# Tuning a minibinder against acyl carrier protein

The starting design is a helical minibinder of 69 residues that rests its second and third helices against acyl carrier protein from Pseudomonas. All structures and binding effects here are computed, not measured.

Target: MMIMEDVMKRVKELVAEHLEAAVVDVKPTSDITKDFKGSSLELVELSMALQEEFNIDIPDEEIEKFKTVQNIVDYISKNKK

Starting design: PGPGDYTPEERARARAEFRRLKAEIFSLPSVSPRERRMVEAYDRFFDRLVPDEVVAAMRRTLAAARAAQ

Folding the sequences together gives this model.
């Protein structure tokens, strides 16, 4: 069972891995569409990795709304059990 | 590159190539369930415009699956 701090840590790790950044450079305010060199391909792959890691479903329309790392963490925290 | 960087003909060609690659990938038993889900996610997200990098990713997936046969 993950606590909120663990969710943020894991999301930062996945963002860094998929968008080719150092974990230390990934902030809660980081914009995944602008602040990294990630492409639309890598964003789709990141979305799948998040769903697998946290065992949740993220509808396509929710994925399109994600801008910041904090947005992602908030969604996961609200939707996991 | 965004949708404005491609002509209608280029978009149609890329989409057709994507469908061809998907069919070839799905015909191979070495392709994992996770790889199938990824290809299906590409199919949903890139249903109108398939960027060159997605076609390249599909070609790499096919080549890897053939090598694993």
């Amino acid at each position: 069972m993950m606590i909120m701090e663990d969710v943020m840590k894991r999301v930062k790790e996945l963002v860094a891995e998929h968008l080719e950044a150092a974990v230390v450079d990934v902030k809660p305010t980081s914009d995944i569409t602008k602040d990294f060199k990630g492409s639309s391909l890598e964003l789709v792959e990141l979305s799948m990795a998040l769903q697998e890691e946290f065992n949740i479903d993220i509808p396509d329309e929710e994925i399109e709304k994600f801008k910041t790392v904090q947005n992602i963490v908030d969604y996961i925290s609200k939707n996991k059990k | 590159p965004g949708p404005g960087d491609y002509t209608p003909e280029e978009r149609a060609r890329a989409r057709a190539e994507f469908r061809r690659l998907k069919a070839e990938i799905f015909s191979l038993p070495s392709v994992s369930p996770r790889e199938r889900r990824m290809v299906e996610a590409y199919d949903r997200f890139f249903d109108r415009l398939v960027p060159d990098e997605v076609v390249a990713a599909m070609r790499r997936t096919l080549a890897a699956a053939r090598a694993a046969q």

On binder helix 2, M38, A41, Y42, F45 and F46 cover a hydrophobic patch formed by target L41, V44 and M48. At its edges, binder R34 and R37 pair with target E52, and binder R44 with target D60. From helix 3, binder E53, V54 and A57 close around target L41.

Each step alters the working design, the best so far. Residues below belong to the binder unless marked as the target's.

## Step 1: Y42E and F46Y

Problem: Are Y42E and F46Y tolerated without loss of affinity?

Solution: Yes, predicted affinity is about unchanged. Position 42 keeps target L41 but loses target V44 and its hydrogen bond to target E45, while position 46 leaves target S40 and V44. New contacts, R48 with target E64 and L49 with target S40, may compensate. Neither change is kept.

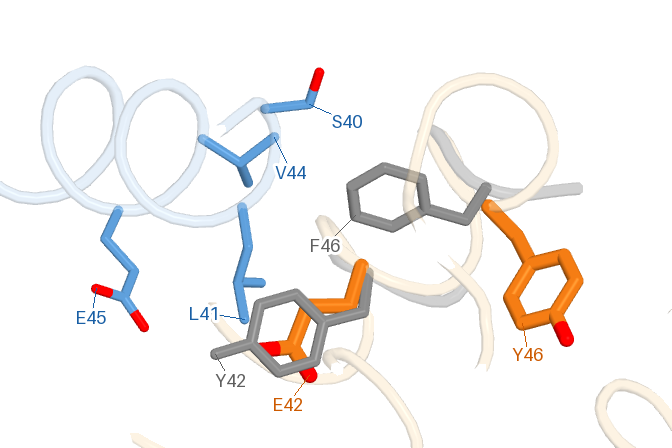
Y42E and F46Y, with old side chains gray, new ones orange, and target S40, L41, V44 and E45 blue. These views use one predicted model apiece and draw its polar contacts as dashes; the text follows the consensus of the predictions, so the two can differ.

## Step 2: Y42E and R44K

Problem: What do Y42E and R44K do to the strength of the complex?

Solution: They are predicted to weaken it, and are dropped. No reliable pose emerges. Glutamate brings negative charge to an acidic surface, and lysine may pair with target D60 less well than arginine, but the effects cannot be separated.

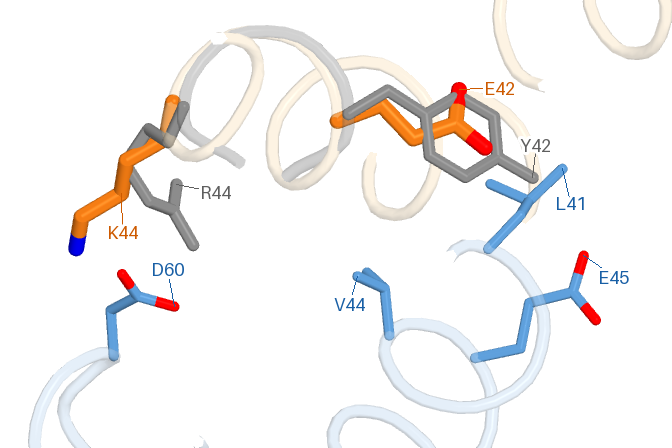
Y42E and R44K beside target L41, V44, E45 and D60.

## Step 3: R34E

Problem: Would R34E hurt the binder's grip on the target?

Solution: Yes, modelled binding is far weaker. R34 forms a salt bridge with target E52, so reversing its charge probably turns attraction into repulsion. The binder's placement becomes uncertain, and arginine stays.

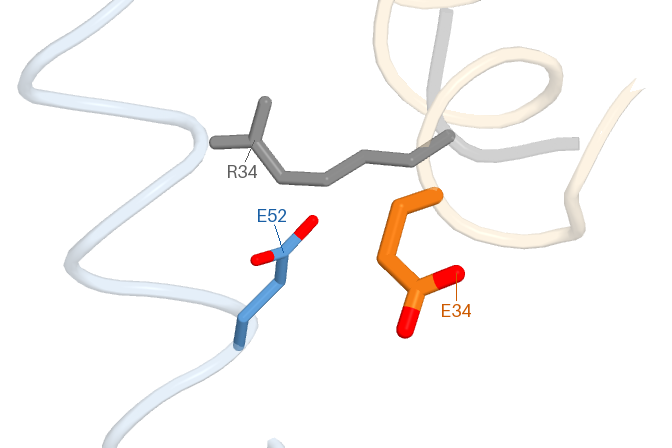
R34E with target E52.

## Step 4: R34S and A41I

Problem: After R34S and A41I, does the binder attach better than before?

Solution: No, it is expected to attach less well. Serine gives up the salt bridge to target E52, and isoleucine may crowd target M48 where alanine fits. Without a dependable pose, both explanations are tentative. The pair is discarded.

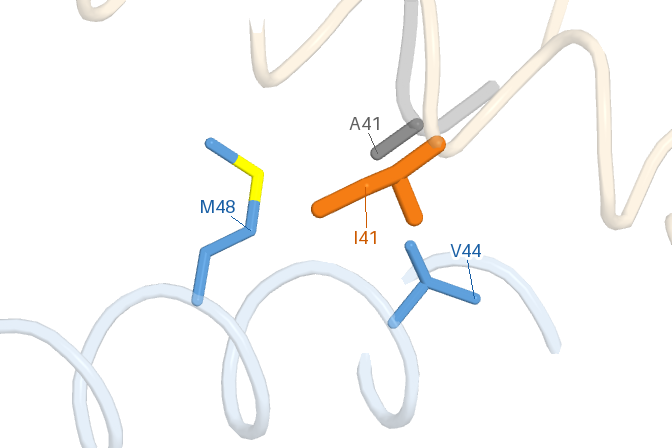
A41I near target V44 and M48.

## Step 5: P33D and Y42I

Problem: What happens to binding when the binder carries P33D and Y42I?

Solution: Predicted binding improves, and both changes enter the working design. Position 33, on helix 2, has no lasting target contact before or after. I42 holds target L41 but gives up tyrosine's contacts with target V44 and E45. Meanwhile F46 lets go, and M38, R44 and F45 gain packing against target V44, D60 and E64, respectively. The smaller side chain may let the helix settle differently, though neither change can be credited alone.

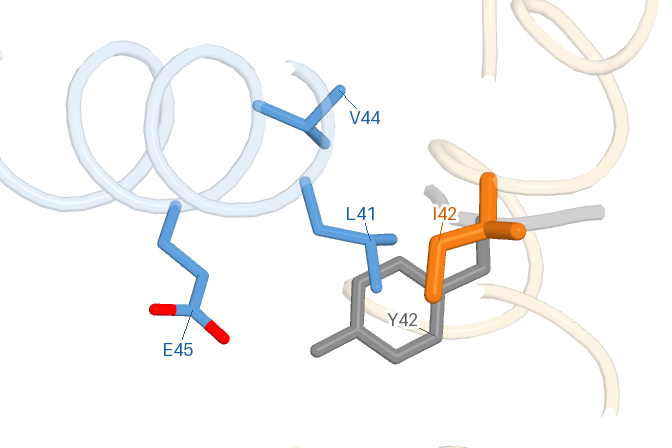
Y42I beside target L41, V44 and E45.

## Step 6: M38H and F45K

Problem: Which word fits binding with M38H and F45K, stronger or weaker?

Solution: Weaker, by a wide predicted margin. H38 retains methionine's partners and adds a hydrogen bond to the backbone of target V44. K45, however, only grazes the surface where phenylalanine lies across target V44, D60, I63 and E64. Losing that ring is a plausible cause, and neither change is kept.

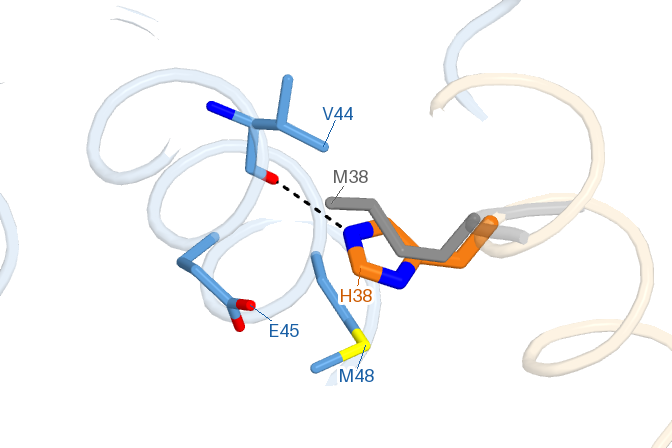
M38H with target V44, E45 and M48, the old binder superimposed on the new pose.

## Step 7: F45N and L49Y

Problem: Can the binder take F45N and L49Y without losing affinity?

Solution: No, computed affinity falls sharply, and the pair is rejected. The pose is unresolved, but small, polar asparagine probably cannot replace the ring's packing. Tyrosine may also fit poorly where loop residue L49 meets target S40 and V44.

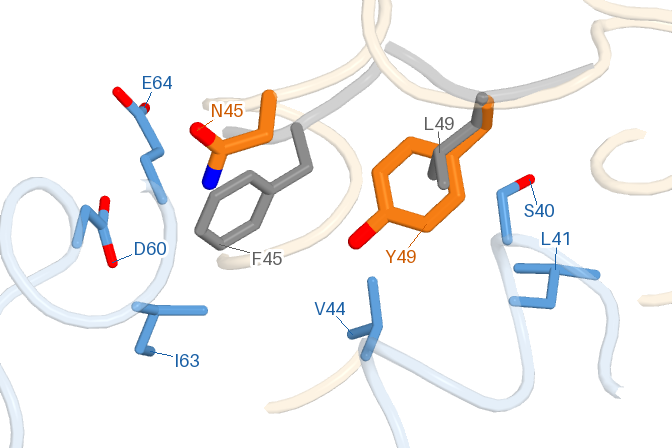
F45N and L49Y overlaid on the earlier pose, near target S40, L41, V44, D60, I63 and E64.

## Step 8: T61R

Problem: What does T61R do to the strength of the complex?

Solution: It strengthens the modelled complex and is carried forward. T61, on helix 3, makes no stable target contact, whereas the longer, positive arginine forms a salt bridge with target E45. That pairing likely explains the gain, although packing along helix 2 also shifts.

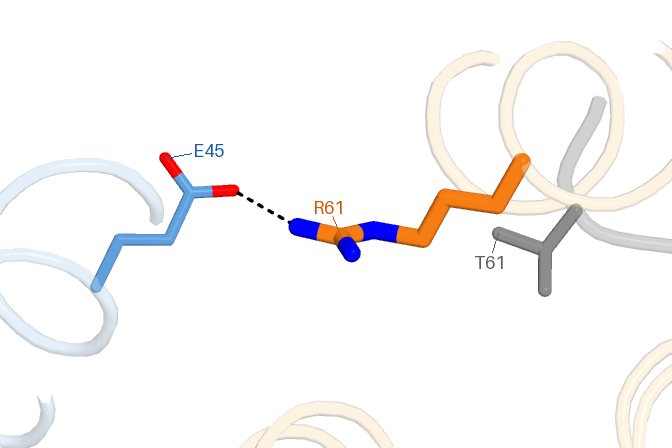
T61R with target E45.

## Step 9: A41Y and R48H

Problem: Would A41Y and R48H loosen the binder's grip?

Solution: Yes, predicted binding is much weaker. Y41 keeps target M48, adds target V44 and hydrogen-bonds to target S47. Farther along helix 2, H48 loses arginine's salt bridge to target E64, while L49 and E53 slip off target L41. The added contacts apparently cannot offset the losses, and both changes are dropped.

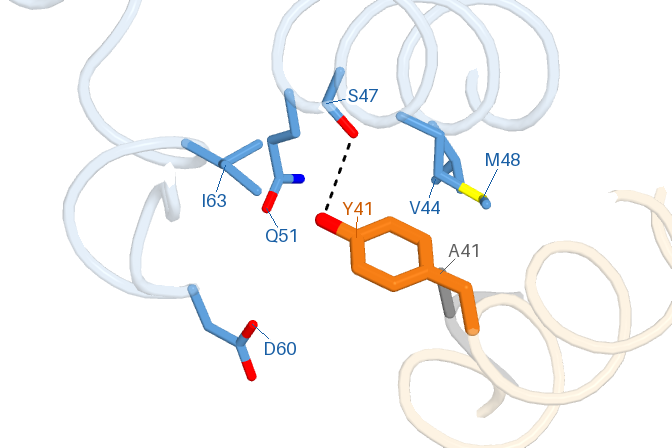
A41Y among target V44, S47, M48, Q51, D60 and I63.

## Step 10: M38R and I42Y

Problem: Does the binder attach better with M38R and I42Y?

Solution: No, it is predicted to attach less well, so the working design stands. R38 forms a salt bridge with target E45, and Y42 recovers its hydrogen bond to the same residue. However, R61 loses its bridge there, and A41 leaves target M48. The new side chains may be competing with R61 for one carboxylate.

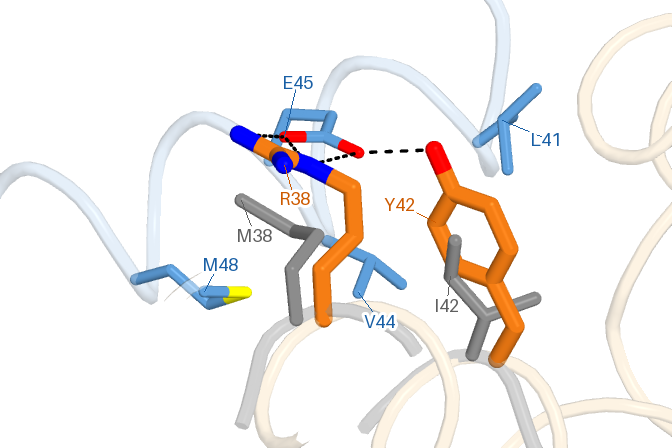
M38R and I42Y beside target L41, V44, E45 and M48.

## Step 11: M38L

Problem: What happens to binding when the binder carries M38L?

Solution: Computed binding deteriorates, and methionine stays. Leucine still touches target E45 and M48, but A41 loses target M48 as R34 gains it, and L49 loses target L41. Flexible, unbranched methionine may let its neighbours sit more snugly.

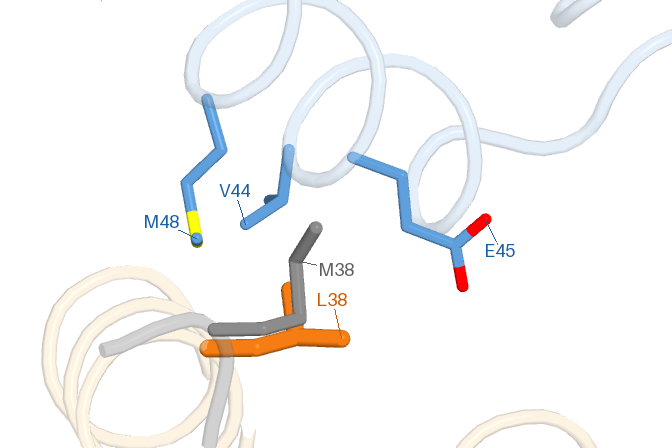
M38L near target V44, E45 and M48.

## Step 12: R44H and R48D

Problem: Is binding stronger or weaker with R44H and R48D?

Solution: Far weaker in the prediction, with no trustworthy pose. The arginines bridge to target D60 and E64, respectively. Histidine is shorter and mostly neutral, and aspartate is negative, so both attractions presumably vanish and one may become a repulsion. The arginines remain.

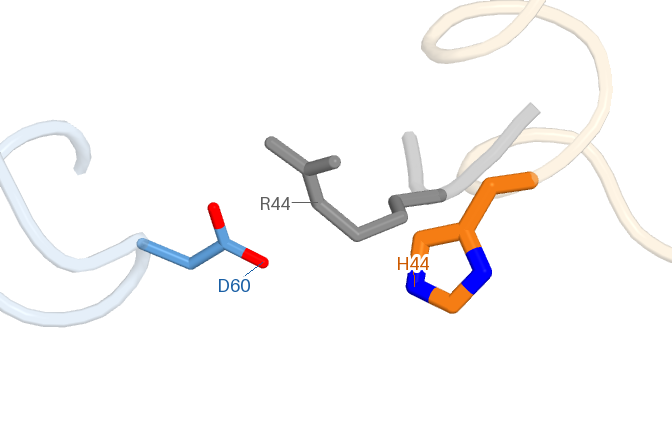
R44H with target D60.

## Step 13: S32T

Problem: Is S32T tolerated without loss of affinity?

Solution: No, predicted affinity drops steeply, and serine is retained. S32 lies in the loop before helix 2 without a persistent target contact, yet the variant cannot be placed reliably. The contacts do not explain this result.

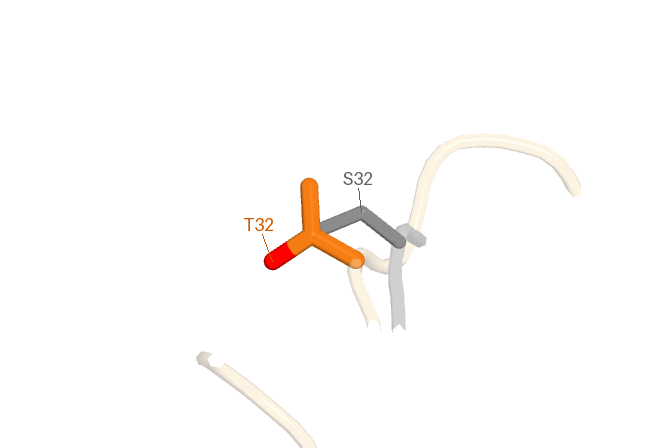
S32T overlaid on the earlier pose, with no target residue close enough to draw.

## Step 14: F45K

Problem: What does F45K alone do to the strength of the complex?

Solution: It weakens the predicted complex and is discarded. Lysine gains a salt bridge to target D60 but abandons target V44, I63 and E64, and R48 stops packing against target E64. Even among acidic neighbours, this position seems to need a broad hydrophobic face more than a charge.

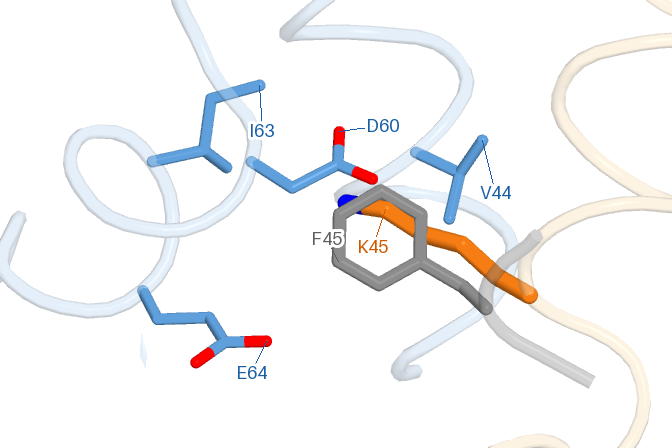
F45K beside target V44, D60, I63 and E64.

## Step 15: R34Q

Problem: Would R34Q hurt the binder's grip on the target?

Solution: No, it is predicted to improve it, and joins the working design. Glutamine still rests against target E52, without the salt bridge, and no new contact explains the gain. Taken with steps 3 and 4, this suggests that position 34 needs no positive charge, but suits a side chain that reaches target E52 without repelling it.

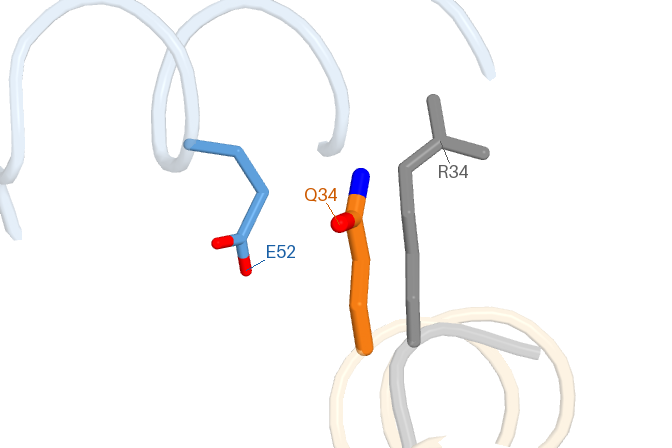
R34Q with target E52.

## Step 16: E53Y

Problem: After E53Y, does the binder attach better than before?

Solution: No, its modelled attachment is far poorer. E53 hydrogen-bonds to target S39 and leans on target L41, despite the like charge of target E42 nearby. The variant adopts a different pose, with Y53 against target V44, S47, D60, I63 and E64. Glutamate may help set the binder's orientation, and it stays.

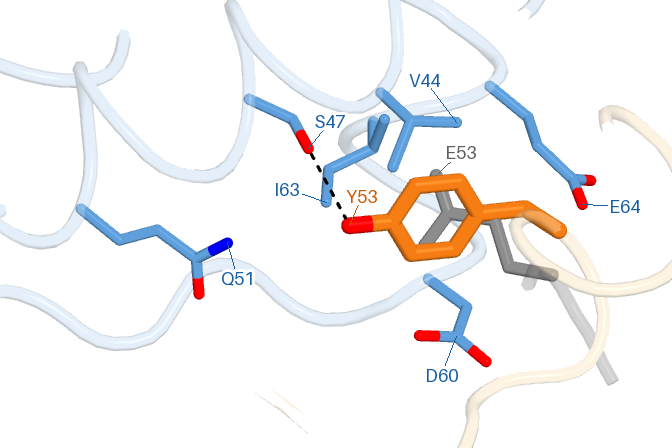
E53Y near target V44, S47, D60, I63 and E64, the old binder superimposed on the new pose.

## Step 17: R48N and R61K

Problem: How does binding respond to R48N and R61K?

Solution: It is expected to deteriorate, so neither is kept. N48 loses the bridge to target E64 and only brushes target S40. K61 remains positive but scarcely reaches target E45, suggesting that arginine's length and broad charged tip matter.

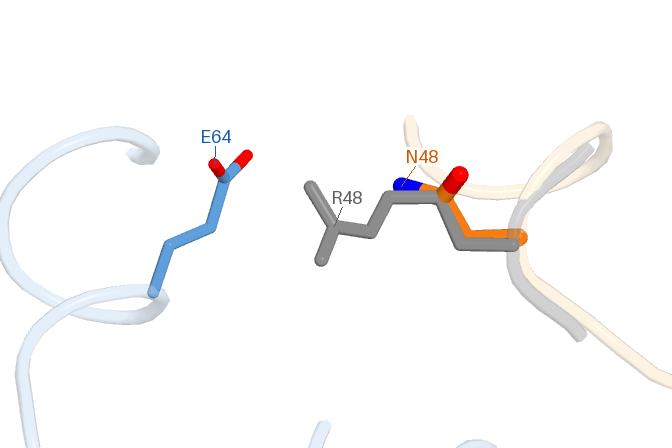
R48N with target E64.

## Step 18: R37F and A57W

Problem: Which word describes binding with R37F and A57W, stronger or weaker?

Solution: Weaker, and the predicted loss is large. F37 trades a salt bridge with target E52 for packing against target M48. W57 covers target L41 and hydrogen-bonds to target E45, while E53 loses the former and R61 its bridge to the latter. The rings seem to displace more useful interactions, and both are rejected.

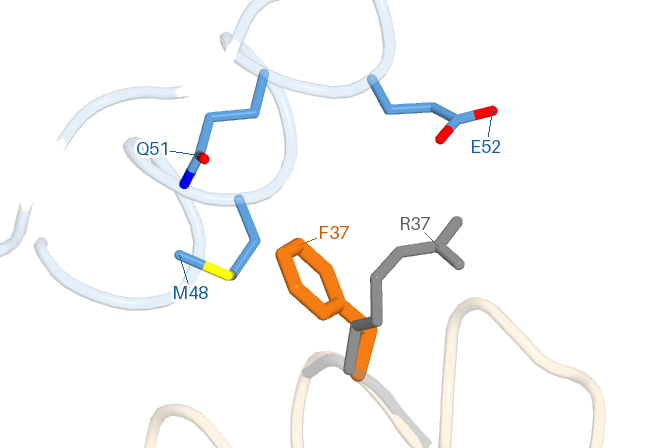
R37F near target M48, Q51 and E52.

## What this target wants

The best design carries P33D, R34Q, Y42I and T61R, and is predicted to bind far better than the start, with a confidently modelled interface.

Final design: PGPGDYTPEERARARAEFRRLKAEIFSLPSVSDQERRMVEAIDRFFDRLVPDEVVAAMRRRLAAARAAQ

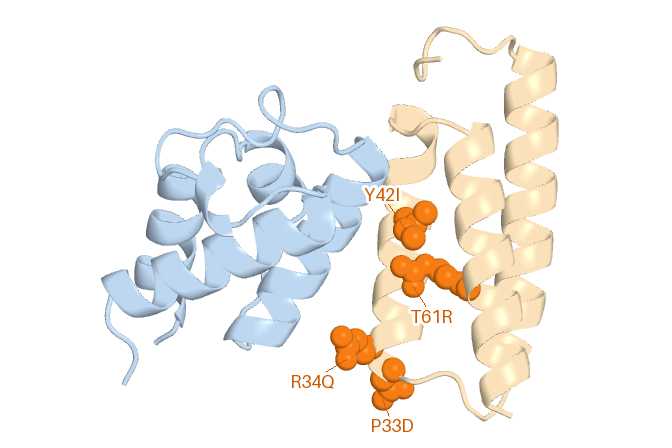
The final complex, with the target pale blue, the binder pale orange and side chains that differ from the start as orange spheres.

The predictions favor a closely fitted hydrophobic centre: flexible M38 and small A41 on target M48, aliphatic I42 and L49 on target L41, and aromatic F45 across target V44 and I63. Around it they favor arginines at 37, 44, 48 and 61, paired respectively with target E52, D60, E64 and E45. Neutral glutamine suits position 34, and E53 supplies a hydrogen bond to target S39.

They argue against placing acids opposite target E52 or E64, replacing F45 with a polar side chain, or crowding R61 away from target E45. Variants with new rings at 37, 41, 49, 53 or 57 all fare much worse, though only position 53 is tested alone. Even conservative swaps call for care, since M38L and S32T each lower predicted binding.